Interviewer: The target is a DNA-binding helix-turn-helix protein from Bacillota: MCKADYTENVKLAILWSVIKLKNRVQELRKQRRLSQSELADAVEVTRQTIISLENGKYNASLMLAHKIARYFDLTIEEVFLFEEDE

The starting design is a 94-residue minibinder: SDKKMRKYIAKLSKVLGLSDETKAILEKMSPRSALRMLLIQLFQILYHALNKEDDDDDDDDDDDDDDAAAKKFSKDQIKKAIKIAVEIIDELLD

In silico complex, binder last:
């Protein structure tokens, strides 16, 4: 791997920190009176994954976002706010 | 245009080796949302690659059971995906 290919990595890292996938997972989980462990079991991930997701330390993969959205009977766009003001 | 965005979605899907199931999910999303999700995932992969270069990548026990996060991508796959992402950004910036 060439160092030159990653010279712009600082710029990408800054953009990466701004492009965080906000989500309503905590809100929706609490509305359903679910523990973090119960949600984790339902979508087949660890409790720590749910904690990290709710704390904004983790952007869900597409598959996980889909499973969570389907569990709440919502679309991915409704649960994971992409900041689309359209 | 939607056609152009779906073209880039297909390119990234191939480079990252996404399953047919994952591709079907992307088809149900708007092209804009699908592309944003793929770029976010690519940037997460790049962030982890940068941490490897700093010899601090042993702190990545944060995201253990996500199928996409669990996948190890070769340096070649990452390099190709970055090139595609740059093309997308150039198209948006015009």
């Amino acid at each position: 791997m060439c160092k030159a290919d990653y010279t712009e990595n600082v710029k990408l890292a800054i953009l990466w920190s701004v492009i965080k996938l906000k989500n309503r997972v905590q809100e929706l989980r609490k509305q359903r009176r679910l523990s973090q462990s119960e949600l984790a079991d339902a979508v087949e991930v660890t409790r720590q994954t749910i904690i990290s997701l709710e704390n904004g330390k983790y952007n869900a993969s597409l598959m996980l976002a889909h499973k969570i959205a389907r569990y709440f009977d919502l679309t991915i766009e409704e649960v994971f706010l992409f900041e689309e003001d359209e | 245009s939607d056609k152009k965005m779906r073209k880039y979605i297909a390119k990234l899907s191939k480079v990252l080796g996404l399953s047919d199931e994952t591709k079907a999910i992307l088809e149900k999303m708007s092209p804009r949302s699908a592309l944003r999700m793929l770029l976010i995932q690519l940037f997460q992969i790049l962030y982890h690659a940068l941490n490897k270069e700093d010899d601090d990548d042993d702190d990545d026990d944060d995201d253990d059971d996500d199928d996409a996060a669990a996948k190890k991508f070769s340096k070649d796959q990452i390099k190709k995906a970055i090139k595609i992402a740059v093309e997308i950004i150039d198209e948006l910036l015009d």

Where do they meet?

Designer: The binder's second helix lies against target Leu62, Met63 and His66, and its third reaches target Leu12, Trp16, Ile19 and Asn59. An acidic binder loop meets target Thr46, Tyr58 and Ser61. All structures and effects on binding here come from computation, not experiment. Each mutant is compared with the parent, the best design so far.

Interviewer: What does D66H/A68T do to binding strength?

Designer: Predicted strength is about unchanged, so the parent stays. Binder Asp66 hydrogen-bonds to target Tyr58 and Ser61, while Ala68 only grazes that serine. Neither replacement holds a contact and the pose shifts, suggesting those bonds are dispensable.

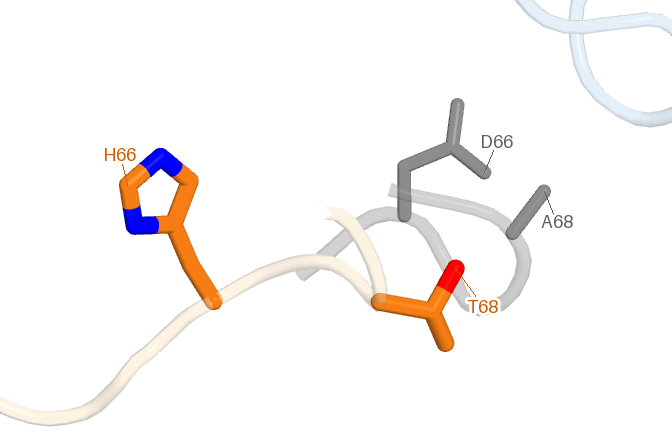
D66H/A68T, with the old binder laid onto the new pose, old side chains gray, new ones orange and target residues, elsewhere blue, too distant to draw. Here and below, any dashes link polar atoms that lie close in one sampled model; the text goes by what most predictions agree on, which may be fewer bonds.

Interviewer: T22Y/M37L and the parent bind about equally. True or false?

Designer: False; the mutant is predicted to bind worse. Binder Thr22 and Met37, from the second and third helices, both rest on target Leu62. A bulky ring or branched leucine may fit poorly there, but the mutant's placement is too uncertain to tell.

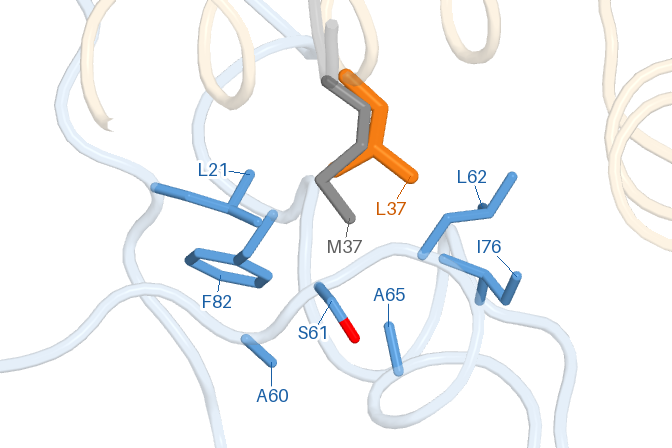
M37L with target residues including Leu21, Leu62 and Phe82.

Interviewer: True or false: with K75R/I78Y/I82L, the binder falls short of the parent.

Designer: False; it is expected to bind about as well. These fifth-helix positions have no lasting target contact before or after, which may explain the indifference. The parent stays.

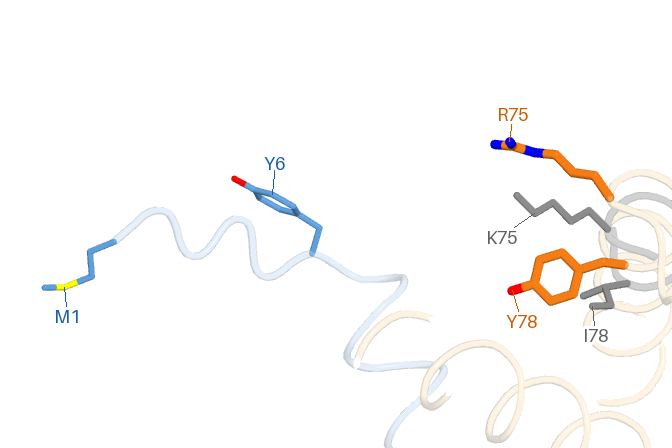
K75R/I78Y with target Met1 and Tyr6.

Interviewer: Is Q41M/Q44W a gain or a loss?

Designer: A predicted loss. In the binder's third helix, Gln41 brushes target Ser61 and Leu62, and Gln44 hydrogen-bonds to the backbone of target Asn59. Greasier side chains may suit that polar backbone poorly, though no reliable pose emerges.

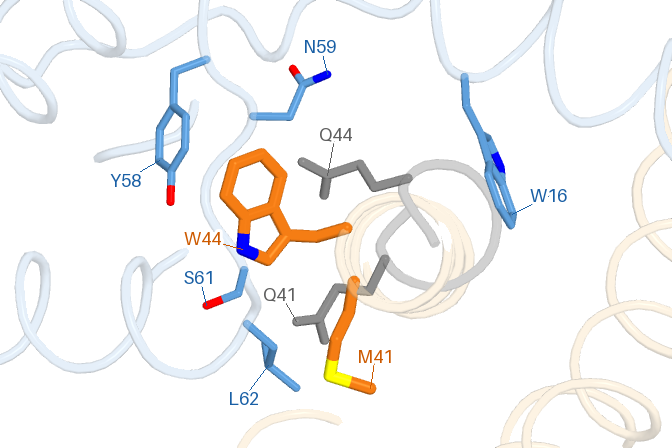
Q41M/Q44W with target Trp16, Tyr58, Asn59, Ser61 and Leu62.

Interviewer: Is binding lower or higher after I25H/L26F/Q41I?

Designer: Much lower, as modelled. Binder Ile25 and Leu26 cover target Leu62, with the isoleucine also touching target Met63 and His66. Rings could disrupt this close fit, but binder Gln41 changes too, and the mutant cannot be placed with confidence.

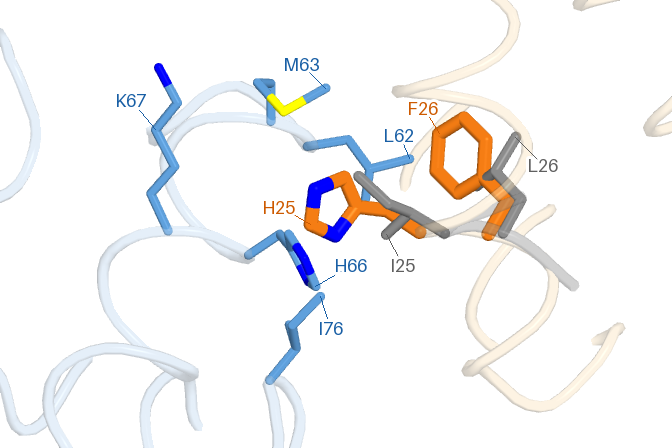
I25H/L26F laid onto the earlier design's pose, with target residues including Leu62, Met63 and His66.

Interviewer: How does R36K/Q44R/I84V affect binding strength?

Designer: Predicted strength increases, and this becomes the parent. Binder Arg44 keeps the backbone bond to target Asn59, adds a hydrogen bond to Tyr58 and lies along Ala60 and Ser61. Its length and multiple donors plausibly suit that loop. Binder Lys36 bonds to the backbone of target Phe82, whereas the old arginine only skimmed Glu83. Binder position 84 stays out of contact. No substitution can take sole credit.

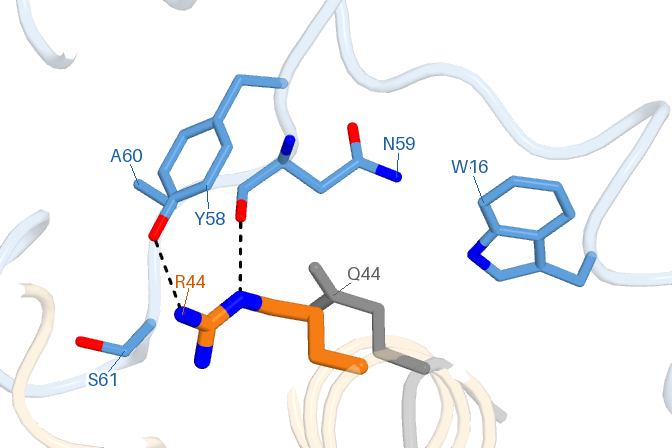
Q44R with target Trp16, Tyr58, Asn59, Ala60 and Ser61.

Interviewer: S33Y/D60E/I89A binds about as well as this parent. True or false?

Designer: False; it is predicted to bind better, and all three substitutions carry forward. Binder Ser33 hydrogen-bonds to target Glu77. Tyrosine instead reaches the backbone of target Ile76 and Phe80 and rests against Ile76, Glu77 and Phe82, probably combining polar anchoring with burial. Binder position 60 remains free, and 89 still touches target Leu15. Binder Lys36 loses its backbone bond.

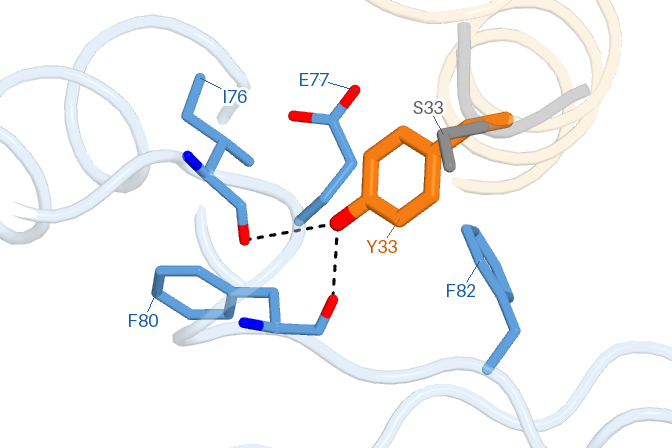
S33Y with target Ile76, Glu77, Phe80 and Phe82.

Interviewer: True or false: Y33S/R44S/V86L no longer matches the parent.

Designer: True, computed binding is weaker. Binder Ser33 gives up the tyrosine's backbone bonds, and Ser44 loses hold of the target loop, so serine seems too short. Binder Leu86 adds contact with target Lys11, apparently without compensating.

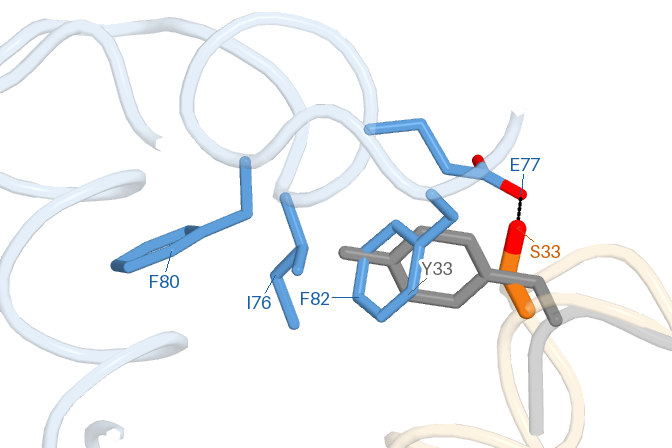
Y33S with target Ile76, Glu77, Phe80 and Phe82.

Interviewer: Would you call E21D/I25R/L39M a gain or a loss?

Designer: A large predicted loss. Binder Asp21 no longer reaches target Met63. Binder Arg25 hydrogen-bonds to target His66 but abandons Leu62 and Met63, while binder Met39 adds target Leu15 to its contacts. Uncovering the nonpolar patch may cost more than these additions repay.

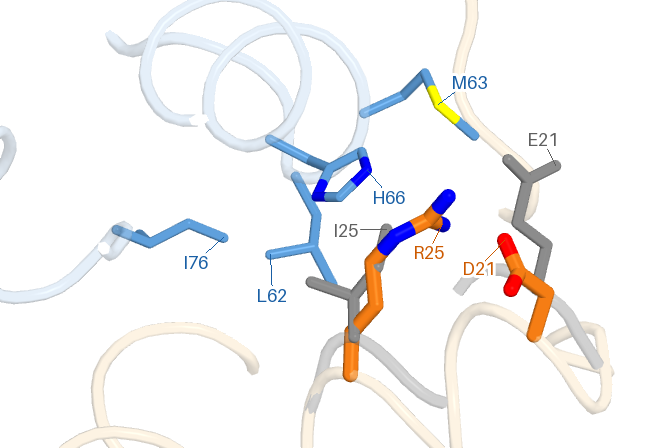
E21D/I25R with target Leu62, Met63, His66 and Ile76.

Interviewer: Does I25S/R44V leave binding lower or higher?

Designer: Far lower in the prediction, with no dependable pose. Serine lacks isoleucine's nonpolar bulk for target Leu62 and Met63, and valine cannot supply arginine's hydrogen bonds to target Tyr58 and Asn59. Either could be responsible.

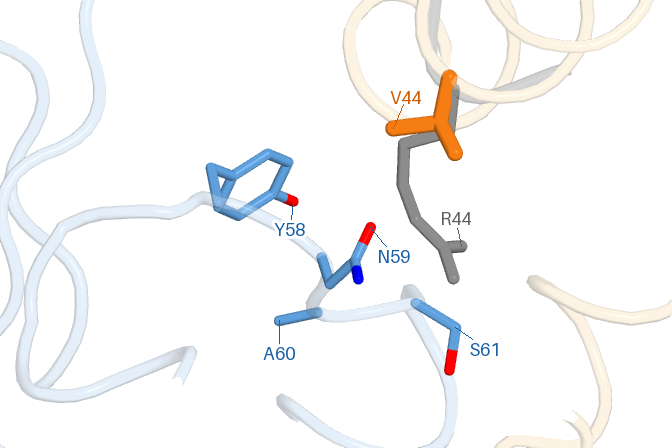
R44V with target Tyr58, Asn59, Ala60 and Ser61.

Interviewer: What is the impact of M29Y/D65N?

Designer: Predicted binding strength drops sharply, and the pose is uncertain. Both positions sit in binder loops: Met29 lies against target Ile76 and Glu77, while Asp65 hydrogen-bonds to target Thr46 and Thr49. Methionine's flexibility or aspartate's charged acceptor group may matter.

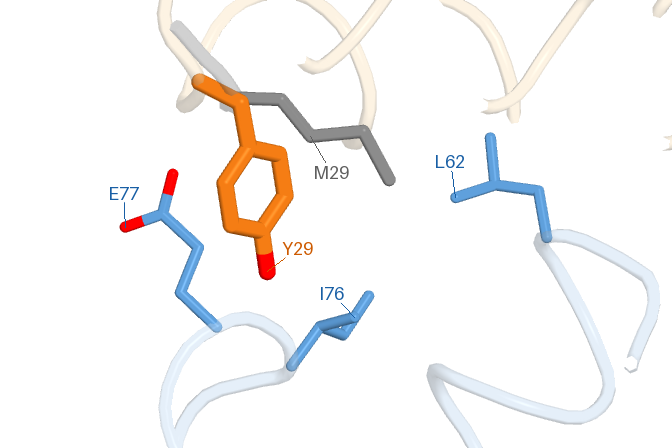
M29Y with target Leu62, Ile76 and Glu77.

Interviewer: T22Q/I82R and the parent bind about equally. True or false?

Designer: False; modelled binding improves, making this the parent. Binder Gln22 keeps threonine's contact with target Leu62 and extends to Met63. In the fifth helix, binder Ile82 by now touches target Glu8 and Leu12. Arginine retains the leucine contact, forms a salt bridge with the glutamate and hydrogen-bonds to target Asn9. Its nonpolar stem and charged tip seem suited to that mixed surface, though both substitutions may contribute.

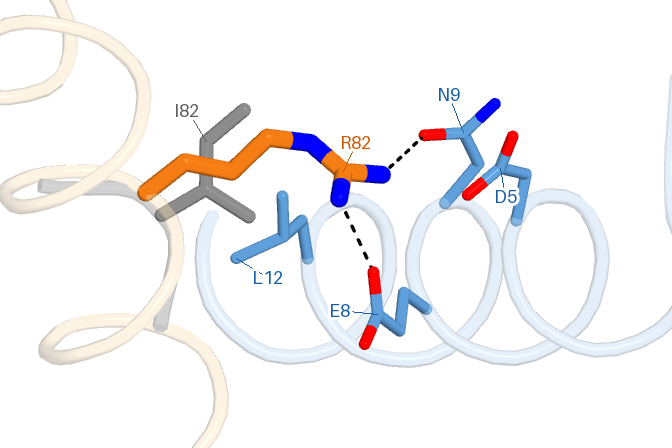
I82R with target Asp5, Glu8, Asn9 and Leu12.

Interviewer: True or false: Y33H/I40Y binds less well than the parent.

Designer: True, according to the prediction. Binder His33 trades backbone bonds for bonds to target Glu77 and Glu83. Binder Tyr40 gains a hydrogen bond to target Asn59 but loses isoleucine's contacts with Trp16 and Phe82. New polar bonds may be poor compensation for a snug nonpolar fit.

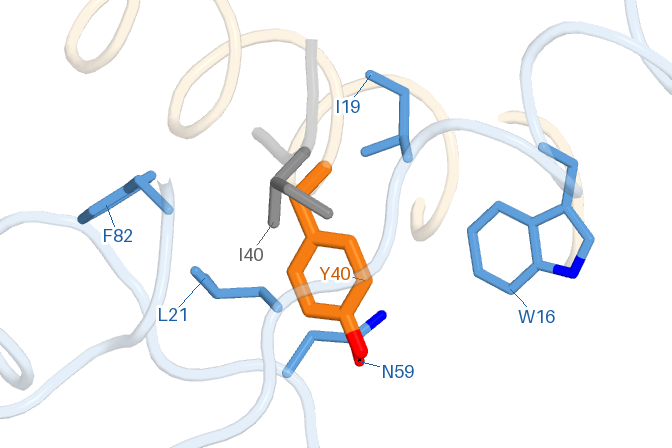
I40Y with target Trp16, Ile19, Leu21, Asn59 and Phe82.

Interviewer: Is Y47E/D66T a gain or a loss, in your view?

Designer: Seemingly neither; it computes as a wash, and the parent stays. Binder position 47 loses its hydrogen bond and packing with target Trp16, and position 66 again lets go. Binder Asp64 picks up bonds to target Thr46 and Thr49 as binder Asp65 loses those to the former, perhaps cushioning the change.

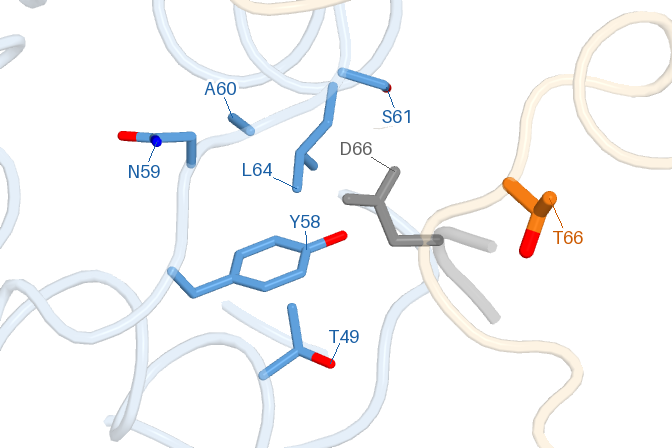
D66T with target residues including Tyr58, Ser61 and Leu64.

Interviewer: Is binding lower or higher with Q41V/D66I?

Designer: Predicted binding is much lower. In this parent, binder Gln41 hydrogen-bonds to the backbone of target Ala60 and Leu62, which valine's side chain cannot do. Binder Ile66 keeps only a contact with target Ser61. Since other replacements of Asp66 are tolerated, I suspect Q41V, though it is not isolated.

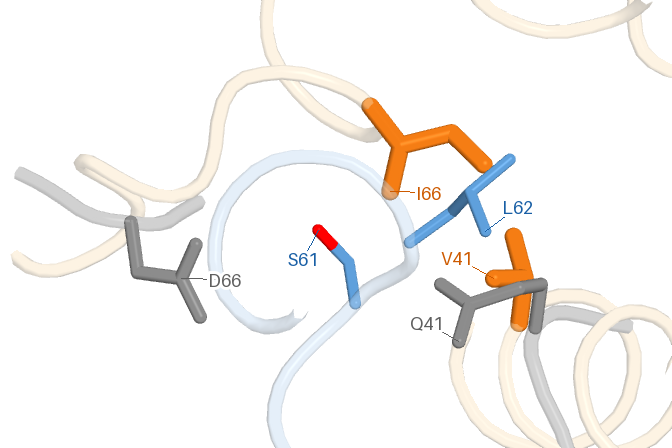
Q41V/D66I with target Ser61 and Leu62, the old binder laid onto the new pose.

Interviewer: What effect does I40G/D65E/D66L have?

Designer: Computed binding strength falls steeply. Binder Gly40 has no side chain to fill the space among target Trp16, Ile19, Leu21 and Phe82. Binder Glu65 keeps its charge but loses the bonds to the target threonines, and Leu66 merely touches target Tyr58. The damage may come from both helix and loop.

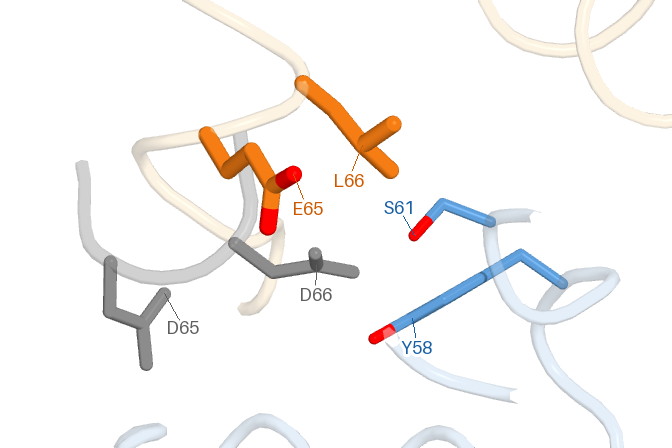
D65E/D66L with target Tyr58 and Ser61, the old binder laid onto the new pose.

Interviewer: R44N/D65Q/A85W roughly equals the parent. True or false?

Designer: False; it is predicted to bind far worse. Binder Asn44 scarcely reaches target Asn59, binder Gln65 leaves the threonines, and binder Gln41 loses its bond to target Leu62. Binder Trp85 leans on target Leu12, which alanine only brushes, but that apparently cannot offset the lost hydrogen bonds.

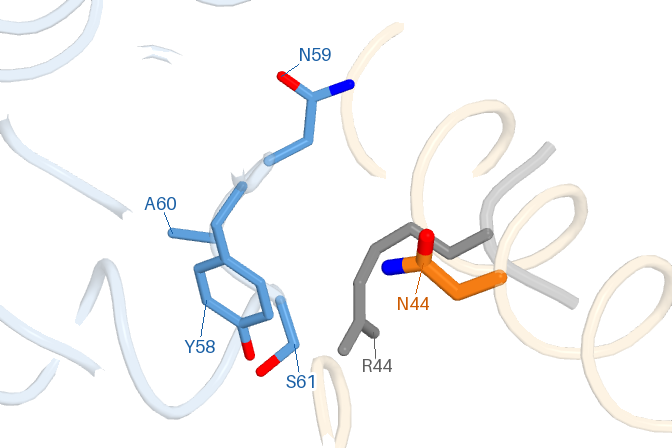
R44N with target Tyr58, Asn59, Ala60 and Ser61.

Interviewer: True or false: with D59E/A85G, the binder no longer binds as well as the parent.

Designer: False; predicted binding is better, and both substitutions are kept. Binder loop position 59 holds no contact either way, and Gly85, like alanine, only grazes target Leu12 and Leu15. The contacts do not explain this gain.

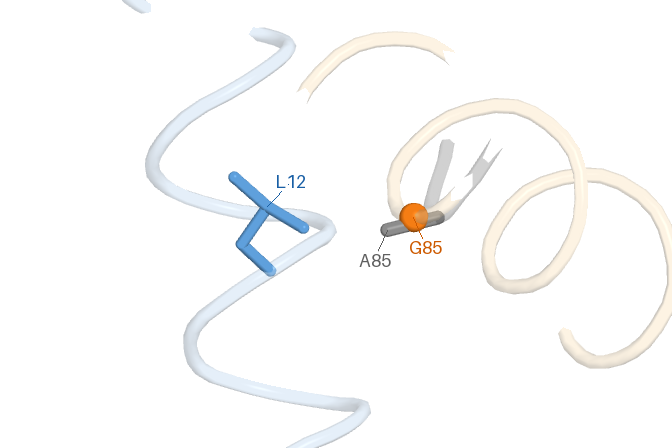
A85G with target Leu12.

Interviewer: Which design is best overall?

Designer: That last mutant, predicted to bind far better than the start, with a confidently modelled interface. It carries T22Q/S33Y/R36K/Q44R/D59E/D60E/I82R/I84V/A85G/I89A: SDKKMRKYIAKLSKVLGLSDEQKAILEKMSPRYALKMLLIQLFRILYHALNKEDDDDDEEDDDDDDDAAAKKFSKDQIKKARKVGVEIADELLD

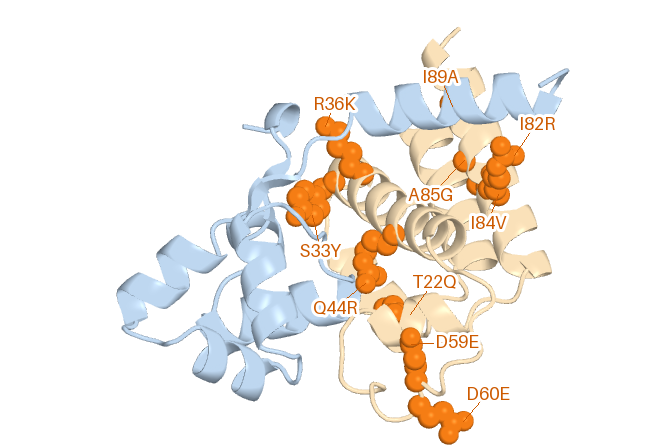
The final complex, with the target pale blue, the binder pale orange and side chains that differ from the start as orange spheres.

Interviewer: What does this target want from a binder?

Designer: The predictions favor nonpolar packing combined with hydrogen bonds to the target backbone, though grouped substitutions make each position's role an inference. For packing, they favor aliphatic side chains: binder Ile25 and Leu26 over target Leu62, and binder Ile40 among target Trp16, Ile19, Leu21 and Phe82. Flexible binder Met29 lies beside target Ile76.

For polar contacts, they favor reach: binder Tyr33 to the backbone of target Ile76 and Phe80, binder Gln41 and Arg44 to the target stretch from Tyr58 to Leu62, and binder Arg82 to target Glu8. They also favor a loop aspartate, here binder Asp65, beside target Thr46 and Thr49. Binder Tyr47 and Asp66 appear more negotiable.

They disfavor mutants that put polar residues at binder position 25, glycine or tyrosine at 40, nonpolar residues at 41, or short side chains at 33 or 44, along with those replacing Asp65. An added hydrogen bond seems a poor trade when it costs existing nonpolar packing.